Designing a minibinder against NusB

A tyrosine stands on one helix of NusB, a transcription antitermination protein from Gammaproteobacteria, offering a ring to lean on and a hydroxyl for hydrogen bonds. Around it lie leucines and phenylalanines, with charged residues farther out.

The target sequence: MNVGKANKPRSVARRRAFQALYQWQLAGGTTHEVMSDFLADPDGPAFDQAHFSALVAKAIADPAHWESLMERWVTRSTGQLDPVEKALLIIGLVELAEFPEIPYRVVLNEVVELAKLFGSKQSHAFVNSVLDKAARVLRPLEATSGSARGRHG

The starting binder, 65 residues long: MSPDDRRRVERLERLYRALRDALPEDKHEPLREALETLEEIKEHGVADKAELVAALREIFRVADA

Backbone model:
């Protein structure tokens, strides 16, 4: 049995943050309004609430920042992205940029698994490709582990 | 319904199908409720964003189970 990984509190926090960001794209709302539906859910799964709150808050505080950042590697307008893919890319970019303690391969693997669950058949390959390119810029030392070239860029 | 609302419903339907295809059949029961909600919205249009959020939350409960 493959236990623990998908049910880890931080992995659940990513899934809940994805759900919050999808809801926000659908219906809008303030950061507080969006988060409250998930933090006040007594029937929901246990999750890392601090990580969930940080992901949602960073994503919604300045969505133009993350959209502008992803445009470096996405050829379509971000307004034309599927909401599943857009939410997952934002989560991945926030973690790559703001959570250096999380290894980049963990970030990519977690987002890819969410894409397999919620996205189209091609979504996981698409989000993996974009975040792999982003990691080369945002995590150059880690993304090129053991390569002197990665130190500079 | 408006073109924006039609696109929102279409996206919820795709999310429903993605979960149906990814999850084993014994987890499909709550998805049937979400489908019924989406079909009602298609019949009378989107009266309130809260209806869309309710359908979305029904879909998400399946993934949380």
């Amino acid at each position: 049995m493959n236990v623990g990984k998908a049910n880890k509190p931080r992995s659940v926090a990513r899934r809940r943050a994805f759900q919050a960001l999808y809801q926000w794209q659908l219906a809008g709302g303030t950061t507080h309004e969006v988060m409250s539906d998930f933090l006040a859910d007594p029937d929901g799964p246990a999750f890392d609430q601090a990580h969930f709150s940080a992901l949602v808050a960073k994503a919604i505080a300045d969505p133009a920042h993350w959209e502008s950042l992803m445009e470096r590697w996405v050829t379509r307008s971000t307004g034309q992205l599927d909401p599943v893919e857009k939410a997952l890319l934002i989560i991945g970019l926030v973690e790559l940029a703001e959570f250096p303690e999380i290894p980049y391969r963990v970030v990519l693997n977690e987002v890819v698994e969410l894409a397999k669950l919620f996205g189209s058949k091609q979504s996981h390959a698409f989000v993996n490709s974009v975040l792999d390119k982003a990691a080369r810029v945002l995590r150059p030392l880690e993304a090129t582990s053991g390569s002197a070239r990665g130190r500079h860029g | 319904m408006s073109p924006d609302d039609r696109r929102r419903v279409e996206r919820l339907e795709r999310l429903y199908r993605a979960l149906r295809d990814a999850l084993p059949e014994d987890k499909h029961e709550p998805l049937r409720e979400a489908l019924e909600t989406l079909e009602e919205i298609k019949e009378h249009g989107v009266a309130d964003k809260a209806e869309l959020v309710a359908a979305l939350r029904e879909i998400f409960r399946v993934a949380d189970a």

That tyrosine is target Y22, and the binder faces it with helices 1 and 3. Each mutant carries script-chosen mutations in the binder and is compared with the best design so far. All the structures and binding effects here come from computation rather than measurement.

1. Does the mutant with L23→I, K49→R and D64→L bind less or more tightly than the start? Prediction: Far less tightly. Binder loop residue 23 loses its hold on target L117. On helix 3, L64 cannot keep the aspartate's salt bridges to target R15 and R16, although R49 gains a hydrogen bond to the backbone of target G28. No one mutation can be blamed, and the starting design stays.

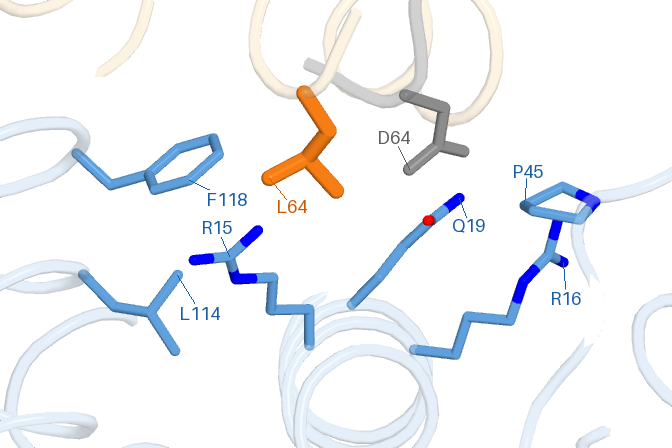
D64→L near target R15, R16 and F118, with the old side chain gray, the new one orange and target residues blue. Throughout, dashed lines are the polar contacts of just the one model drawn; the text goes by what most predictions agree on, which may be fewer bonds.

2. What happens to binding with R11→H? Prediction: It likely goes up. This helix 1 residue still rests against target P83, and its backbone now forms a hydrogen bond with target Y22. The compact ring may let the helix settle better than the long arginine does. H11 is carried forward.

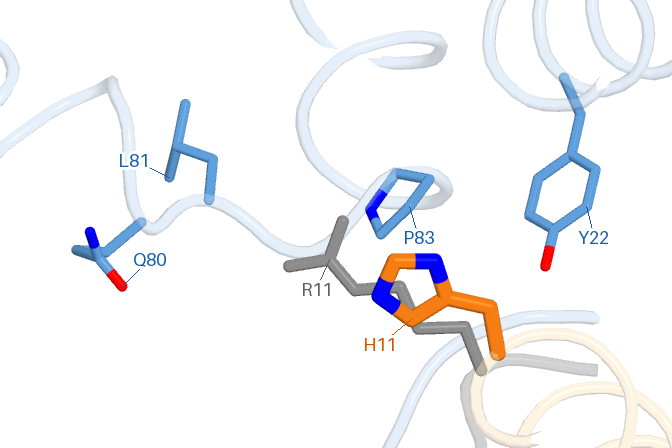
R11→H beside target Y22 and P83.

3. Could L56→I weaken the interaction? Prediction: Unlikely; it should stay similar. From helix 3, either isomer touches target Y22, Q23 and L26, suggesting that this spot cares little where the side chain branches. The binder keeps L56.

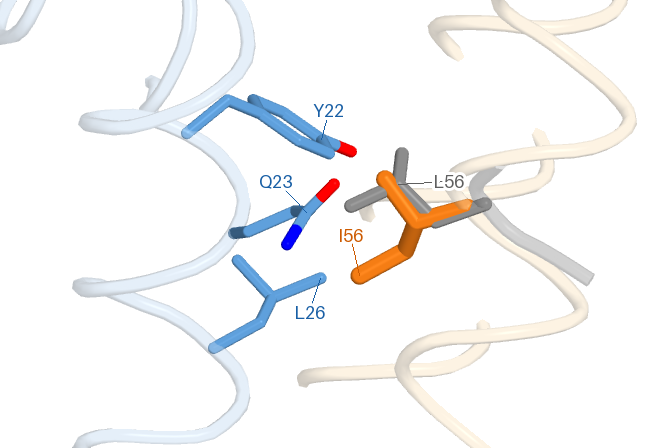
L56→I with target Y22, Q23 and L26.

4. Do A18→T, L56→F and D64→P make binding looser or tighter? Prediction: About equally tight. Binder T18 only grazes the target around F118, while the larger F56 also reaches target Q19. Proline gives up the salt bridges at binder position 64 but bonds to target R15 through its backbone, and binder H11 loses its hydrogen bond. Gains and losses may cancel, and none of the mutations is kept.

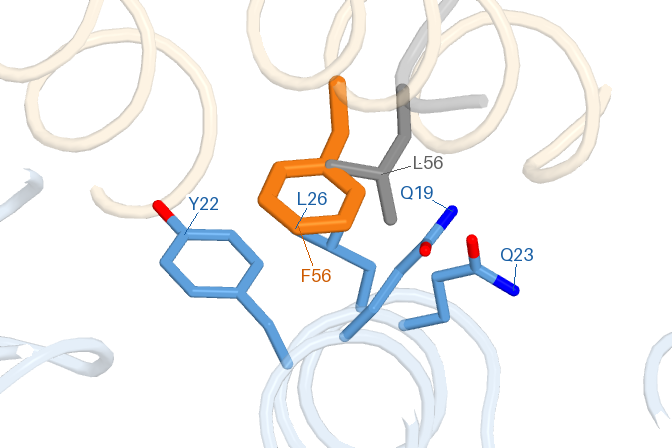
L56→F among target Q19, Y22, Q23 and L26.

5. How does binding respond to D64→E? Prediction: It likely stays put. Near the end of helix 3, the longer acid keeps the salt bridge to target R15 and trades contacts with target R16 and P45 for a hydrogen bond to target Q19. The exchange looks even, and D64 remains.

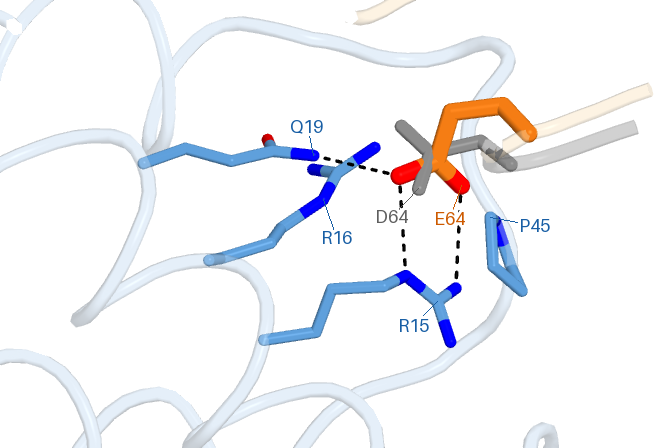
D64→E with target R15, R16, Q19 and P45.

6. Could A18→N loosen the binder's hold? Prediction: Unlikely; it should strengthen it. Alanine on helix 1 simply touches target F118. Asparagine keeps that contact, extends to target G119 and forms a hydrogen bond with the F118 backbone. Giving that backbone a polar partner plausibly explains the gain, and N18 joins H11 in the best design so far.

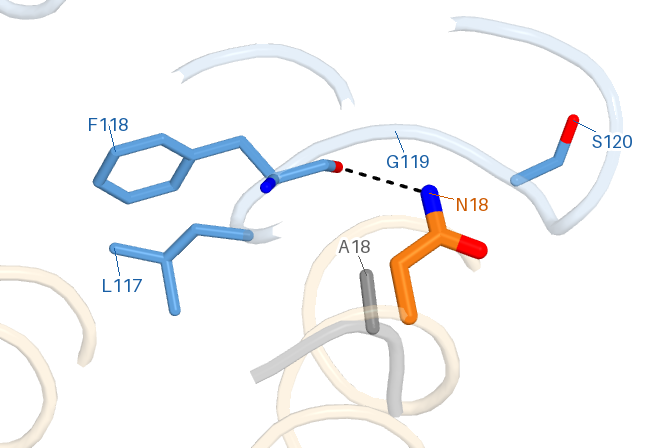
A18→N beside target L117, F118, G119 and S120.

7. Is binding weaker or stronger with L12→F, N18→Y and A63→L? Prediction: Far weaker. Binder F12 leaves target L26 and only brushes target Y22. Binder Y18 spreads along target F118 to S120 but lacks the asparagine's hydrogen bond, while L63 adds contact with target L117. The extra bulk apparently cannot make up for what is lost, and the mutant is dropped.

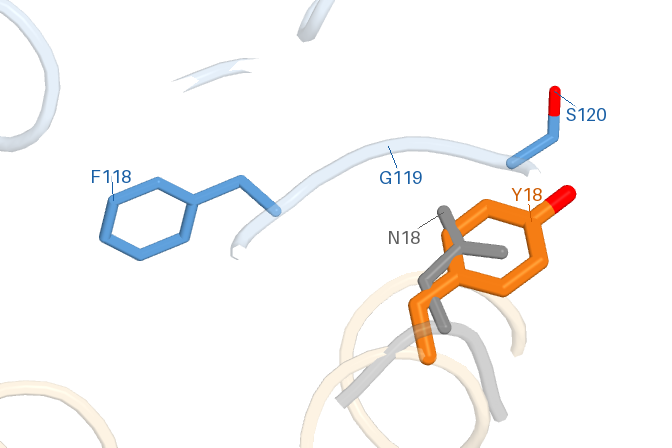
N18→Y alongside target F118, G119 and S120.

8. What do L15→A, N18→A and K49→R do to binding? Prediction: It likely falls sharply. Shortening binder L15 removes its packing against target F118 and most of its contact with target Y22, and A18 forfeits the bond to the F118 backbone. Binder R49 bonds to the backbone of target G28, which seems poor compensation for a thinned helix 1. Nothing is carried forward.

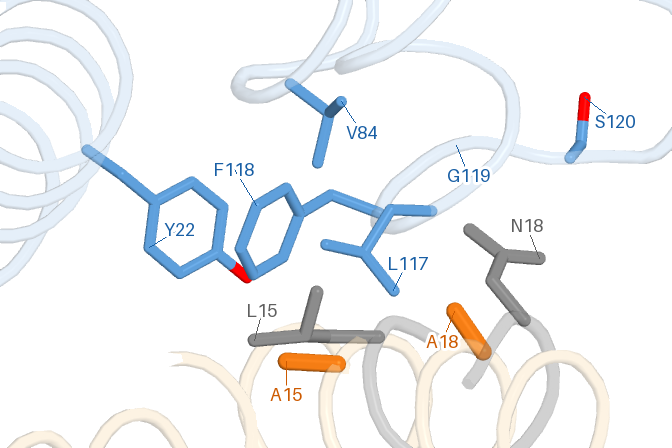
N18→A and L15→A near target Y22, V84 and F118.

9. Could N18→F, A22→I and A63→V weaken the interaction? Prediction: Yes, probably by a lot. The original residues sit against target L117, F118 and G119, and larger ones might crowd that patch. The mutant cannot be placed reliably on the target, however, so no contacts confirm this. It is set aside.

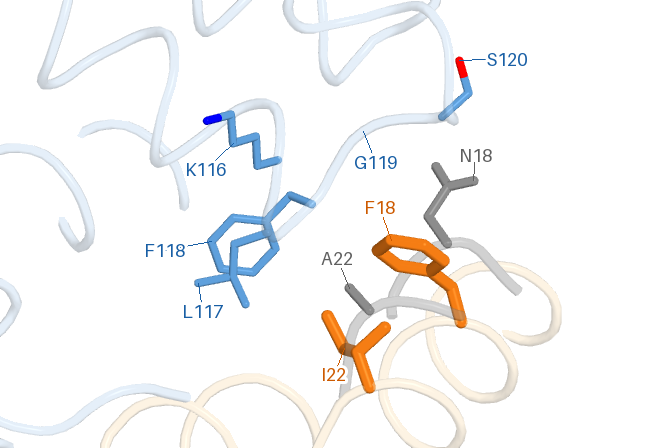
N18→F and A22→I by target L117, F118 and G119.

10. Does the L52→R mutant bind less or more tightly? Prediction: Less tightly. Leucine on helix 3 lies against target L26, whereas arginine only skims target L26 and A27. A charged side chain is probably a poor match for these nonpolar neighbors, and L52 stays.

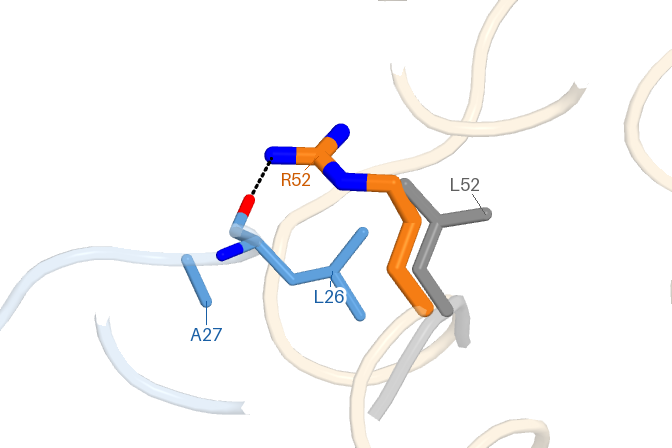
L52→R next to target L26 and A27.

11. What happens to binding with E13→K, Y16→N and L56→A? Prediction: It likely goes up. Positions 13 and 16 on helix 1 make no lasting contact with the target before or after, and A56 keeps target Y22 while letting go of Q23 and L26. The contacts do not explain the gain, nor can one mutation take the credit. All three are carried forward.

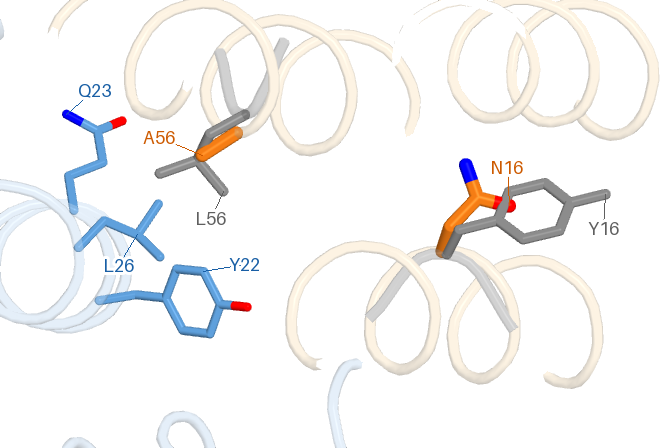
L56→A and Y16→N, with target Y22, Q23 and L26.

12. Might L12→W, A22→M and A63→Q weaken binding? Prediction: Yes, likely severely. Beforehand, binder L12 meets target Y22 and L26, A22 meets target L117, and A63 meets target R15 and F118. Every replacement is larger, so crowding is possible, but no trustworthy bound structure emerges to show it. The mutations are discarded.

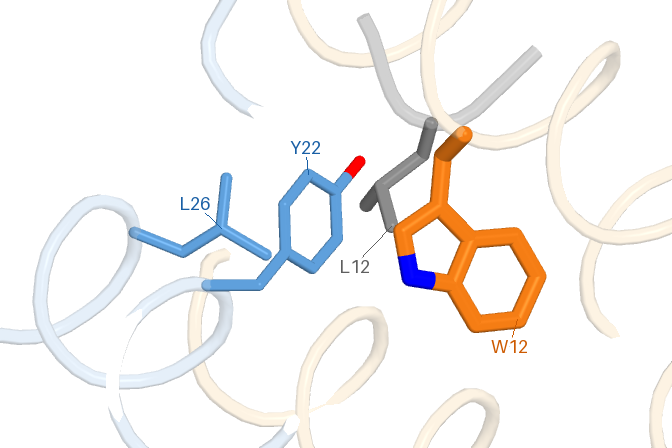
L12→W with target Y22 and L26.

13. Is the hold looser or tighter with L15→I? Prediction: Looser. Leucine on helix 1 spans target Y22 and F118; isoleucine touches target Y22 and V84 instead. Binder H11 rearranges its hydrogen bonds, and binder L12 and N18 lose packing against target L26 and F118, respectively. Branching closer to the backbone may shift how the helix sits. L15 is retained.

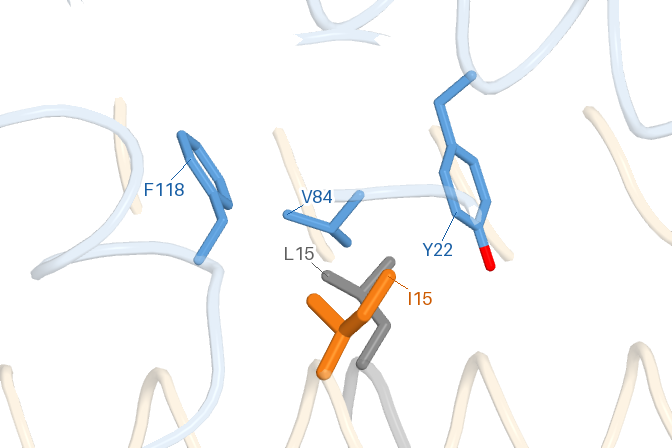
L15→I among target Y22, V84 and F118.

14. Where does binding go with L12→D? Prediction: Likely far down. Leucine covers target Y22 and L26, and with aspartate the binder finds no convincing placement. A short, charged side chain would presumably pay to shed its water here while offering little nonpolar surface in return. L12 stays.

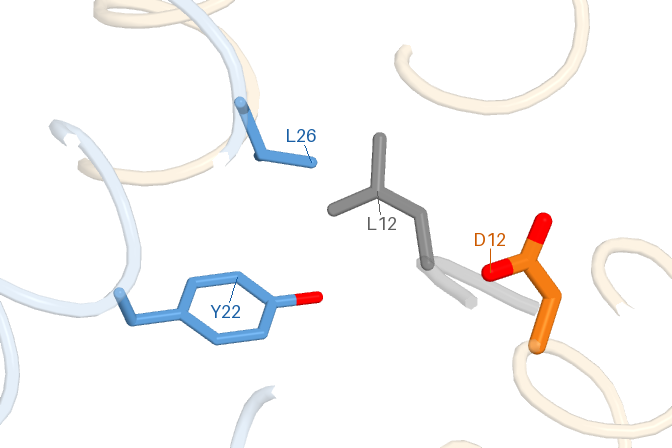
L12→D beside target Y22 and L26.

15. Could R14→G, F60→D and A63→Q weaken the interaction? Prediction: Yes, probably greatly. Glycine cannot form binder R14's salt bridge to target D82, and aspartate replaces a ring nestled among target F18, Q19, Y22 and F118. Glutamine adds bulk near that same F118. Any of these could matter, but the mutant's position is too uncertain to tell, and it is dropped.

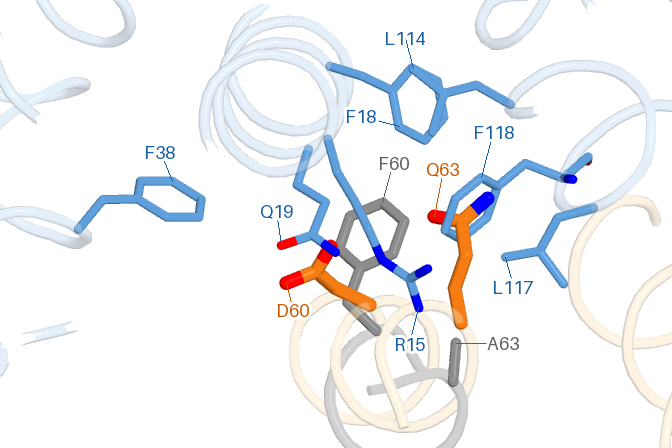
F60→D and A63→Q overlaid on the earlier design's pose, near target R15, F18, Q19 and F118.

16. Does a mutant with R14→F, L19→Y and A56→R bind less or more tightly? Prediction: Far less tightly. It removes the charge paired with target D82, enlarges a residue lying on target L117 and F118, and introduces a charge near target Y22. With no dependable model of the complex, these remain only possible causes. None of the mutations is kept.

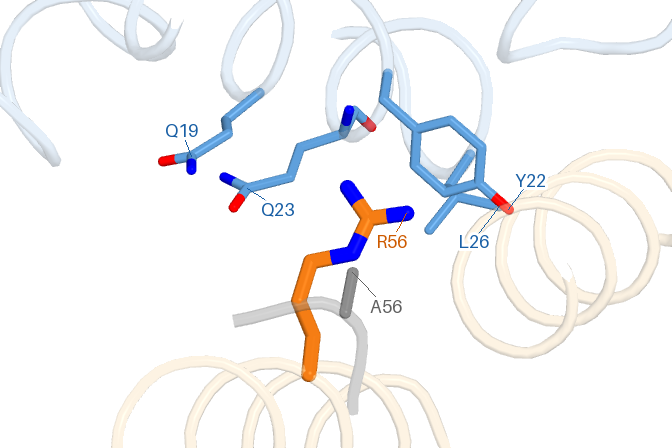
A56→R overlaid on the earlier design's pose, with target Q19, Y22, Q23 and L26.

17. What does D64→A do to binding? Prediction: It likely stays put. Alanine loses the salt bridge to target R15 and the hydrogen bond to target Q19, keeping only a faint touch on R15. Those polar links may be worth little at the end of a helix, where water can compete for them. D64 remains.

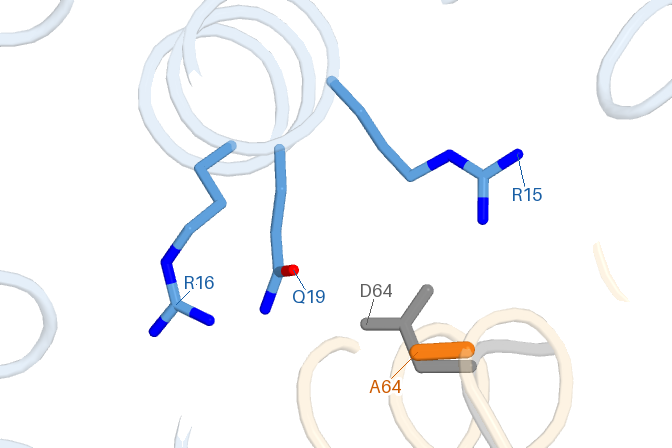
D64→A near target R15, R16 and Q19.

18. Might R57→W loosen the interaction? Prediction: Unlikely; it should stay similar. Arginine on helix 3 leans on target Q23, while tryptophan lies against target D37 and F38. Binder A56 picks up the Q23 contact, so the change may merely redistribute the packing. The binder keeps R57.

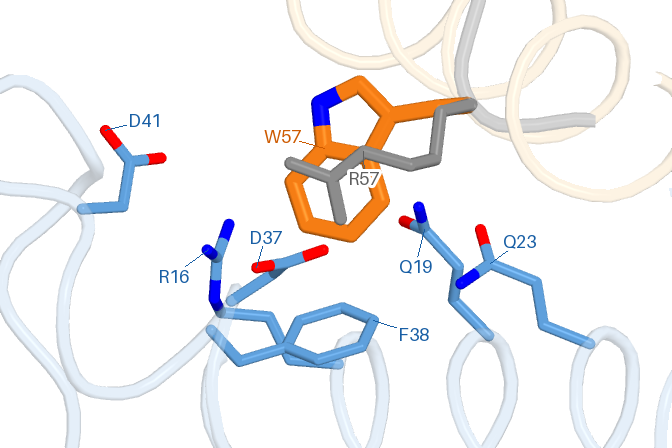
R57→W with target Q23, D37 and F38.

19. Is binding weaker or stronger with L12→F alone? Prediction: Far weaker. Unlike leucine, the ring misses target L26 and scarcely meets target Y22, and neighboring binder H11 loses its backbone hydrogen bond to that tyrosine. Both side chains are hydrophobic, so shape is the likely issue. L12 is retained.

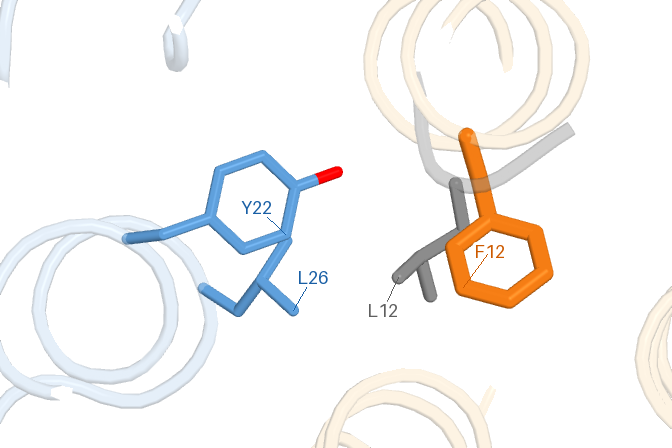
L12→F next to target Y22 and L26.

The best design overall is mutant 11, which carries R11→H, E13→K, Y16→N, A18→N and L56→A. It is predicted to bind far better than the start, and its interface is modelled with confidence.

Its sequence: MSPDDRRRVEHLKRLNRNLRDALPEDKHEPLREALETLEEIKEHGVADKAELVAAAREIFRVADA

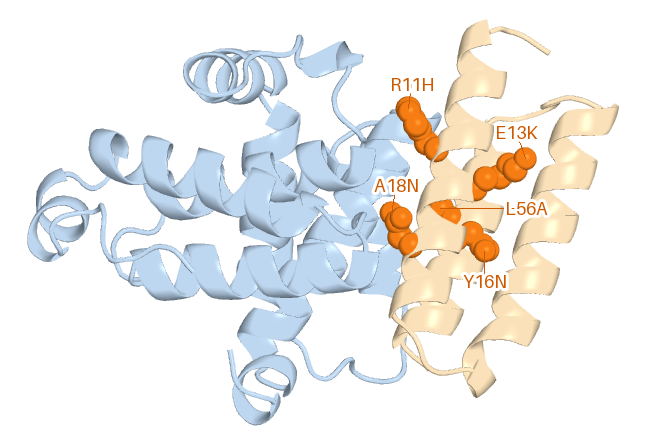
The whole final complex, with the target pale blue, the binder pale orange and side chains that differ from the start as orange spheres.

So what does NusB want from a binder? The predictions favor closely fitted nonpolar side chains over target Y22, L26, L117 and F118. Leucines at binder positions 12 and 15 have the clearest support. Binder F60, L19 and the R14 salt bridge to target D82 also look worth keeping, though they change only alongside other residues. Around this core, histidine at 11 and asparagine at 18 each improve predicted binding, and each comes with a new hydrogen bond.

Parts of helix 3 appear more forgiving: position 56 accommodates nonpolar residues of several sizes, 57 accepts tryptophan, and 64 does not need its charge. The predictions argue against an aromatic ring or an acid at 12, isoleucine at 15 and arginine at 52. More tentatively, they favor leaving the small alanines at 22 and 63 and keeping bulky rings away from 18, where the binder meets target L117 and F118.